Reviewing a nanobody against a cyanobacterial response regulator

A tryptophan from the far end of the chain joins a site otherwise drawn mostly from an early helical stretch of the target, a response regulator from Cyanophyceae. All structures and binding effects here come from computation, not from experiment.

Target: MITVLVIEDNLDFQKVLVTWLYLENFFVLTAENGAVGLQMIRTEQPDMVLCDLHMPILNGMSLLKLIRQEPKIASTFFFIMTAGCEDAAYQEAQRYRVDGWIDKSRIWERIPEIIAGRFR

Starting nanobody: EVQLVESGGGLVQAGGSLRLFCAASGFTVSDGTNAWLRQAPGKRREWVALISDGGSTYYADSVKDRFTISRDNAKNTVSLQMNSLKPEDTAIYFCARLDPDRRILWGQGTQVTVSS

Predicted starting complex, target first:
Amino acid sequence: MITVLVIEDNLDFQKVLVTWLYLENFFVLTAENGAVGLQMIRTEQPDMVLCDLHMPILNGMSLLKLIRQEPKIASTFFFIMTAGCEDAAYQEAQRYRVDGWIDKSRIWERIPEIIAGRFR
Amino acid sequence: EVQLVESGGGLVQAGGSLRLFCAASGFTVSDGTNAWLRQAPGKRREWVALISDGGSTYYADSVKDRFTISRDNAKNTVSLQMNSLKPEDTAIYFCARLDPDRRILWGQGTQVTVSS
Repeated sequence: MITVLVIEDNLDFQKVLVTWLYLENFFVLTAENGAVGLQMIRTEQPDMVLCDLHMPILNGMSLLKLIRQEPKIASTFFFIMTAGCEDAAYQEAQRYRVDGWIDKSRIWERIPEIIAGRFR
Repeated sequence: EVQLVESGGGLVQAGGSLRLFCAASGFTVSDGTNAWLRQAPGKRREWVALISDGGSTYYADSVKDRFTISRDNAKNTVSLQMNSLKPEDTAIYFCARLDPDRRILWGQGTQVTVSS
């Protein structure tokens, strides 16, 4: 069973995404910010991370940079979710080997594609 | 005791409309995320629509612009308005809810059959 960590500070959207993931037979962990998310990545080692770009405390870009610098979790499959065009942020995320960049409006089709391509 | 009970299914001609209802008892529908799913013969159960406790709605691409999920807090129901029905919409339709303890509550399902 694939474990997905959702890091999202909008709790309304988080609940929807969690509900959808449960209905798609994933095991789901949640964090409301990047600091909680980082601790959960360290302790739970999820198969996949879906992380909002813009969050208080520790945003998605800062979290990506931190995990890539920490040897035990540097290979975490890490995806950034965004609602808009963020060309500069996208280029920066590529520098830190983000595993993907997901438009939130397309998340319902993108997650199954990612799972099929990565976890067979 | 908590329950979800679907109703409103039936036989309809292609291009027609149906409205499904999901009645909740033992909890308030607005306290969680509610969903409609469907399972066609020989296929896996698939999601159709979701409504958040804040009222935001989300749809699978296959039903977008044809189906509308809504909530009636006074009647404690969630509904699915299905327009422009196609034979491929033939399925058992289930309502579901994620409760605060992260358990999925399922209804028993209602059959929708769309004839050509």

Numbering is sequential along each chain, not by an antibody scheme. Swaps are always in the binder, and the starting design is the first running best.

Round 1 swaps Y to V at position 58 and R to V at position 102. Y58, in CDR2, rests against target F13, V16 and W108; R102, in CDR3, lies on target Y22 and hydrogen-bonds to T30 and the V28 backbone. In silico, the pair should lower affinity sharply. No reliable binding mode emerges, perhaps because valine is too short for either job.

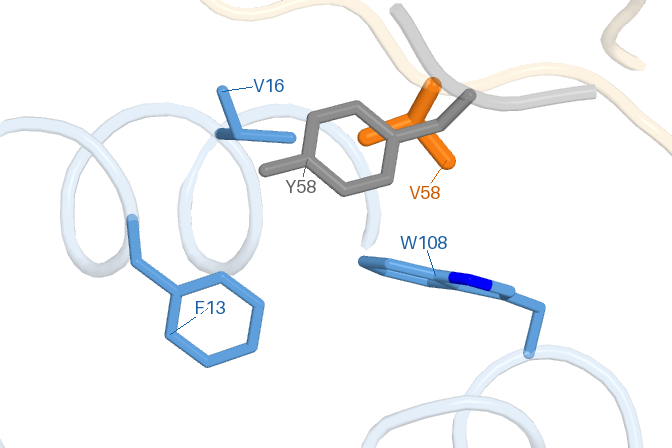
Y to V at position 58 beside target F13, V16 and W108, with the old side chain gray, the new orange and the target blue. Only one of the repeated predictions is pictured each time, with dashes for its possible hydrogen bonds; the description keeps to bonds found in a majority of the models.

Round 2 swaps L to F at position 50, a CDR2 residue touching target T19 and W20. This leaves the predicted hold looser than the running best's. The ring adds target V16 and L23 to those contacts, but may crowd the interface.

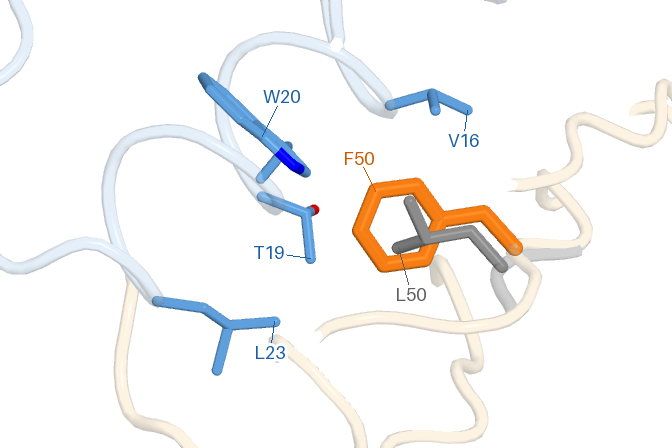
L to F at position 50, with target V16, T19, W20 and L23.

Round 3 swaps S to N at position 52, where the CDR2 serine hydrogen-bonds to target D12. As I read the prediction, this is a heavy loss for binding. The complex becomes uncertain. Asparagine can donate hydrogen bonds too, so its size may be the trouble.

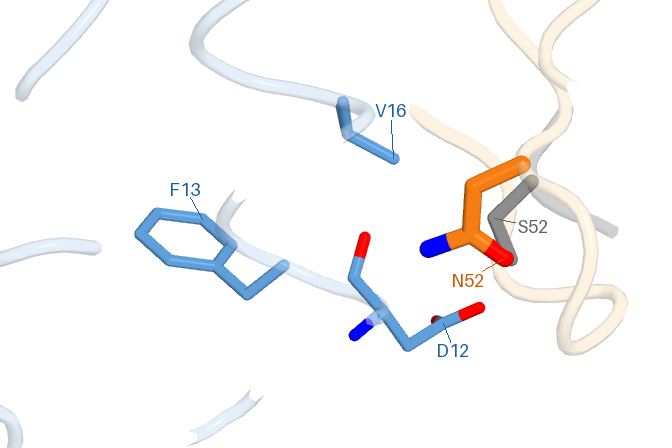
S to N at position 52, overlaid on the earlier pose, with target D12, F13 and V16.

Round 4 swaps S to G at position 56 and Y to L at position 58. S56 only grazes target D12, while Y58 covers target F13, V16 and W108. Once both are made, the binder is expected to grip far more loosely than the running best. No trustworthy placement results. I suspect the missing ring, though glycine could also loosen CDR2.

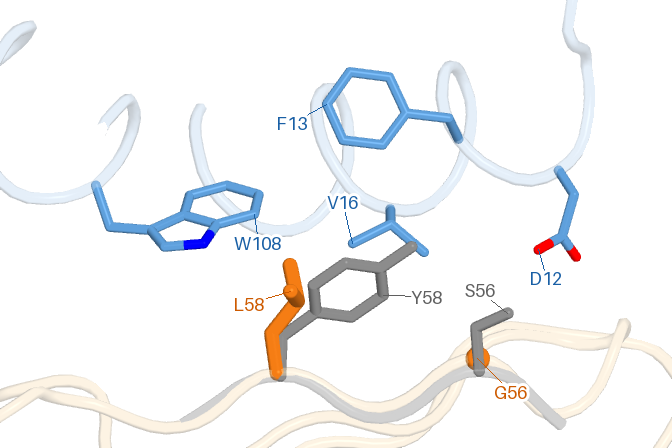
Y to L at position 58 and S to G at position 56, overlaid on the earlier pose, with target D12, F13, V16 and W108.

Round 5 swaps D to R at position 53, G to R at position 54 and L to F at position 98. D53 salt-bridges target K15 but sits near the like-charged D12, which the G54 backbone hydrogen-bonds. L98, in CDR3, touches target T19 and Y22. The computed effect on binding is a large reduction. The model cannot settle on a complex; arginines might complement D12, but may be too bulky here or repel K15.

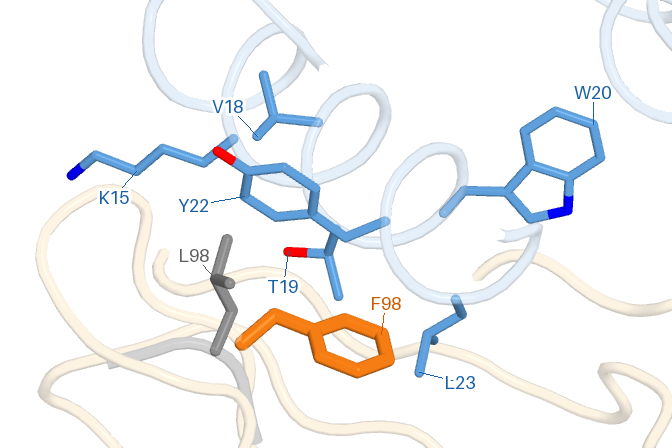
L to F at position 98, overlaid on the earlier pose, with target K15, V18, T19 and Y22.

Round 6 swaps R to M at position 102, alone replacing the residue that meets target Y22, V28 and T30. In silico, this should lower affinity. Methionine lies against target V18 and Y22 but makes neither hydrogen bond, suggesting that nonpolar contact does not replace arginine's polar end.

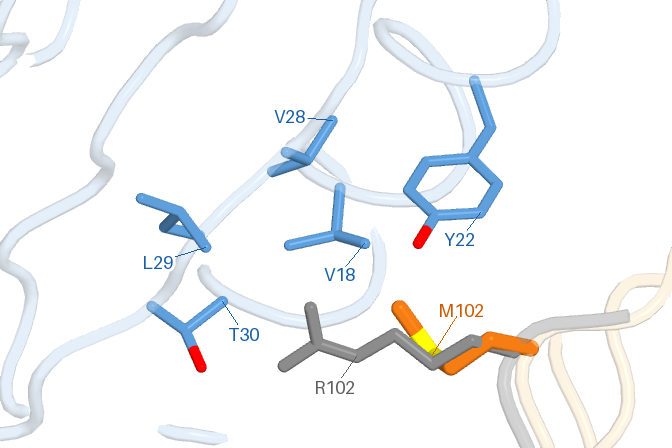
R to M at position 102, with target V18, Y22, V28 and T30.

Round 7 swaps L to F at position 50, D to N at position 53 and I to K at position 104. L50 touches target T19 and W20, D53 pairs with target K15, and I104, in CDR3, sits on target Y22 and L23. Together they leave the modelled hold much looser, with no dependable pose. F50 was already unfavorable alone, and lysine on a nonpolar patch plausibly adds to the cost.

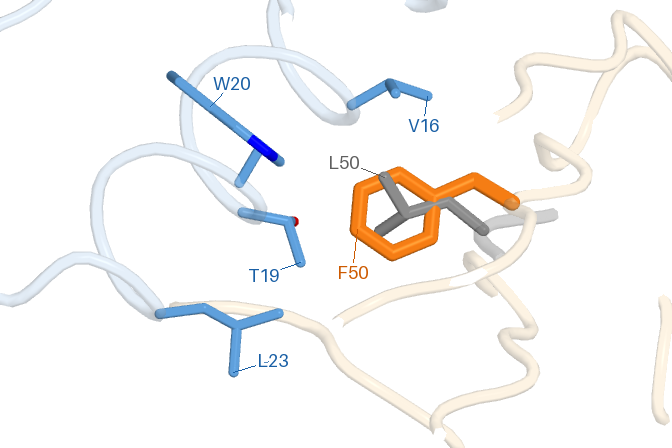
L to F at position 50, with target V16, T19, W20 and L23.

Round 8 swaps T to S at position 33, L to V at position 50 and S to T at position 52. T33, in CDR1, touches target T19, L50 meets target T19 and W20, and S52 bonds to target D12. I read the prediction as a loss for binding. S33 keeps T19, but V50 reaches only target V16. Binder S56 now leans on D12, while both T52 and the G54 backbone lack their bonds to it, a likely part of the cost.

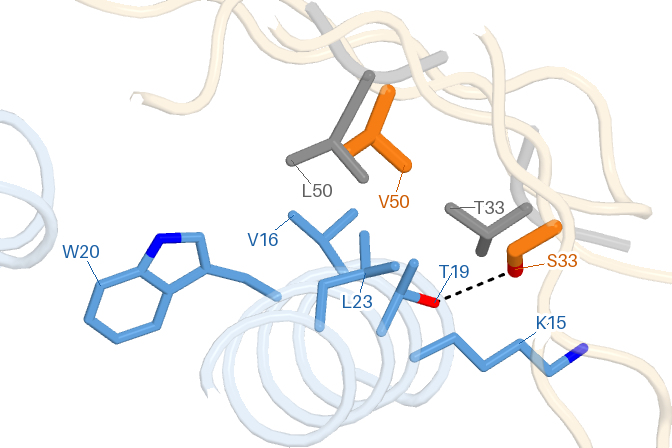
T to S at position 33 and L to V at position 50, with target V16, T19 and W20.

Round 9 swaps G to S at position 54 and L to E at position 98. G54 bonds through its backbone to target D12, and L98 rests on target T19 and Y22. With both made, the binder is predicted to grip more tightly, and becomes the running best. S54 keeps the backbone bond and adds a side-chain bond to D12, while E98 hydrogen-bonds to T19. Binder L50 shifts from T19 to target V16, and R102 releases target V28. The hydroxyl suits a carboxylate, but neither swap is tested alone.

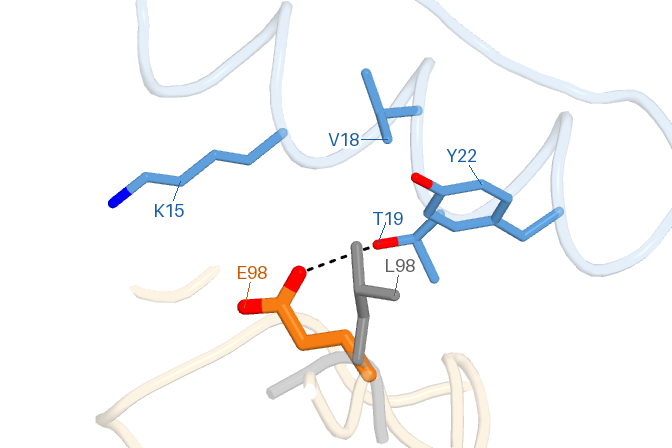
L to E at position 98, with target K15, V18, T19 and Y22.

Round 10 swaps Y to F at position 58, E to V at position 98 and I to F at position 104. Y58 covers target F13, V16 and W108, E98 bonds to target T19, and I104 touches target Y22 and L23. The predicted effect, against the running best, is a steep reduction. No credible complex forms although position 58 stays aromatic, and the contacts do not reveal which swap is responsible.

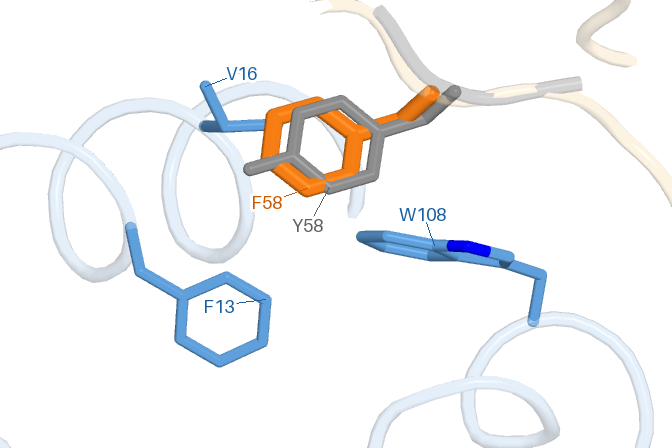
Y to F at position 58, with target F13, V16 and W108.

Round 11 swaps D to A at position 53, the aspartate paired with target K15 and close to target D12. In silico, this should raise affinity, and it is carried forward. The A53 backbone hydrogen-bonds to D12, while binder E98 loses its bond to target T19. Relieving repulsion beside D12 seems worth more than the salt bridge.

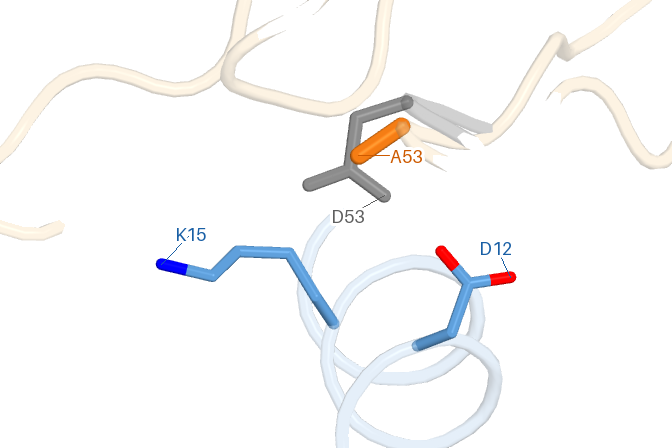
D to A at position 53, with target D12 and K15.

Round 12 swaps S to R at position 52, another hydrogen-bond partner of target D12. This leaves the computed hold far looser than the running best's. The binder finds no convincing placement. As with asparagine, lack of room seems likely, even though the charge is complementary.

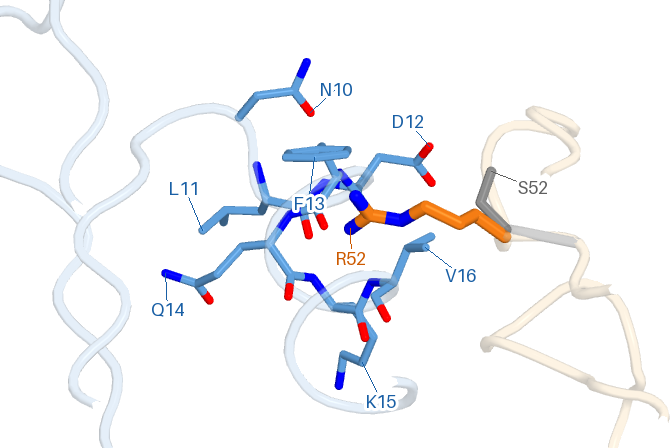
S to R at position 52, overlaid on the earlier pose, with target D12, F13, K15 and V16.

Round 13 swaps S to R at position 52, A to F at position 53 and Y to I at position 58. S52 and the A53 backbone bond to target D12, and Y58 lies on target F13, V16 and W108. To my eye, the prediction is a major loss for binding. The pose is unresolved, as with R52 alone, so little can be learned about the other swaps.

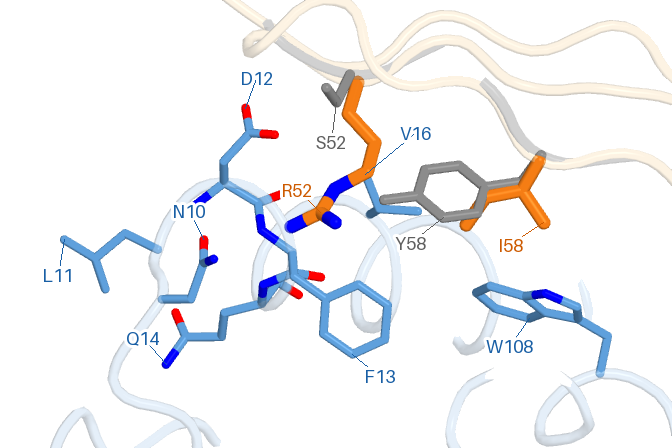
Y to I at position 58 and S to R at position 52, overlaid on the earlier pose, with target D12, F13, V16 and W108.

Round 14 swaps R to K at position 102, which by now only rests on target Y22. Once it is made, the binder is expected to grip about as tightly as the running best, which keeps its arginine. Lysine makes no lasting target contact, so the Y22 contact seems to matter little here.

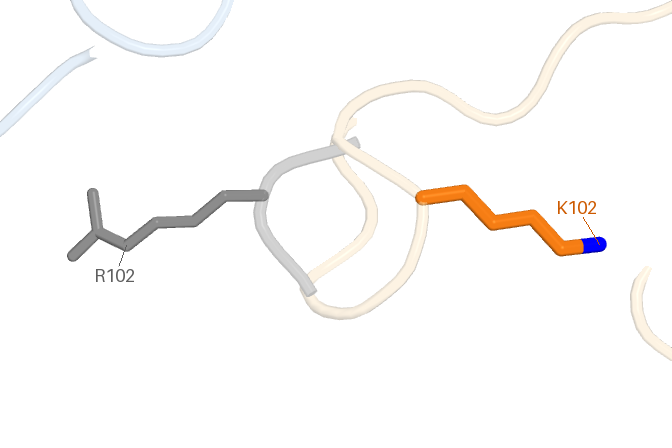
R to K at position 102, with the old binder overlaid on the new pose and no target residue near enough to draw.

Round 15 swaps S to T at position 52, A to P at position 53 and I to M at position 104. S52 and A53 bond to target D12, and I104 touches target Y22 and L23. The modelled effect on binding is a large reduction, without a reliable pose. Proline has no backbone NH to donate, and threonine lacked the D12 bond in round 8, so that anchor may be disrupted.

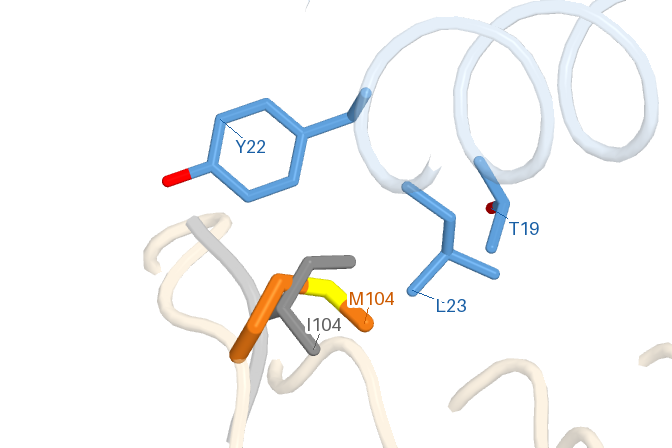
I to M at position 104, with target T19, Y22 and L23.

Round 16 swaps V to I at position 29, T to P at position 33 and E to L at position 98. V29, in CDR1, has no persistent target contact. T33 now touches target V16 and T19, while E98 lies against target K15 and T19 and salt-bridges K15. In silico, the trio should raise affinity, and it becomes the running best. I29 stays off the target, P33 adds K15 to the threonine's contacts, and L98 meets target V18, T19 and Y22. Better nonpolar coverage of the helix may explain it, though no swap is isolated.

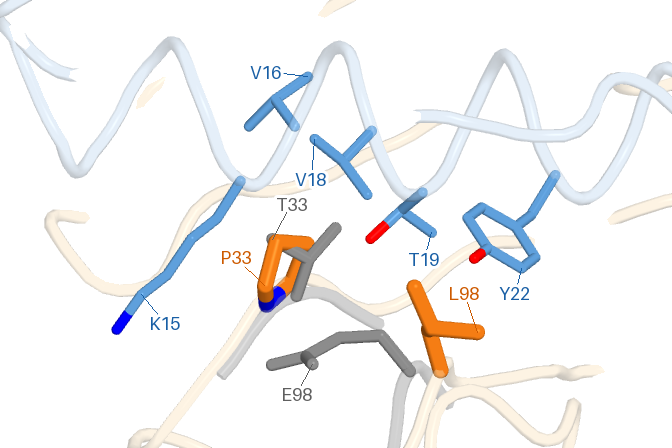
T to P at position 33 and E to L at position 98, with target K15, V16, V18, T19 and Y22.

That design is the overall best, with a confidently modelled interface and much better predicted binding than the start. It carries I29, P33, A53 and S54, with position 98 back to leucine.

Final nanobody: EVQLVESGGGLVQAGGSLRLFCAASGFTISDGPNAWLRQAPGKRREWVALISASGSTYYADSVKDRFTISRDNAKNTVSLQMNSLKPEDTAIYFCARLDPDRRILWGQGTQVTVSS

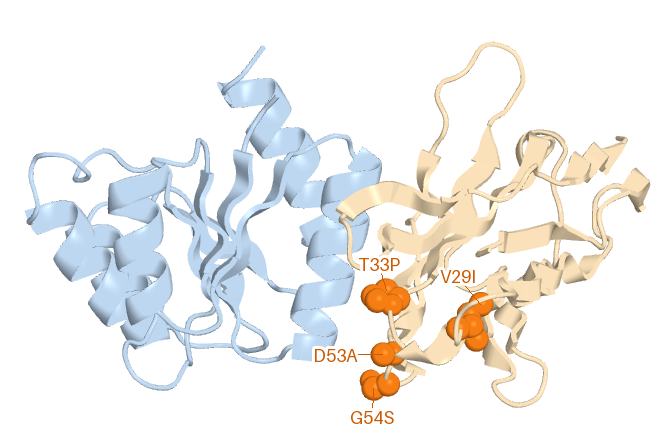
The final complex, with the target pale blue, the binder pale orange and side chains that differ from the start as orange spheres.

The predictions favor small, neutral residues around target D12: binder S52, A53 and S54 surround it with hydrogen bonds. They disfavor aspartate at 53 and larger residues at 52. Along the helix they favor nonpolar contact, with binder P33 and L98 over target T19, leucine rather than phenylalanine at 50 against target W20, and I104 on target Y22 and L23. Binder Y58 is best kept on target F13, V16 and W108, although it was only ever replaced alongside other swaps. Position 102 accepts arginine or lysine, while methionine fared worse in the starting design. The framework residues L37 and W106 on target L23, and W47 on target W20 and W108, complete the interface and remain untested.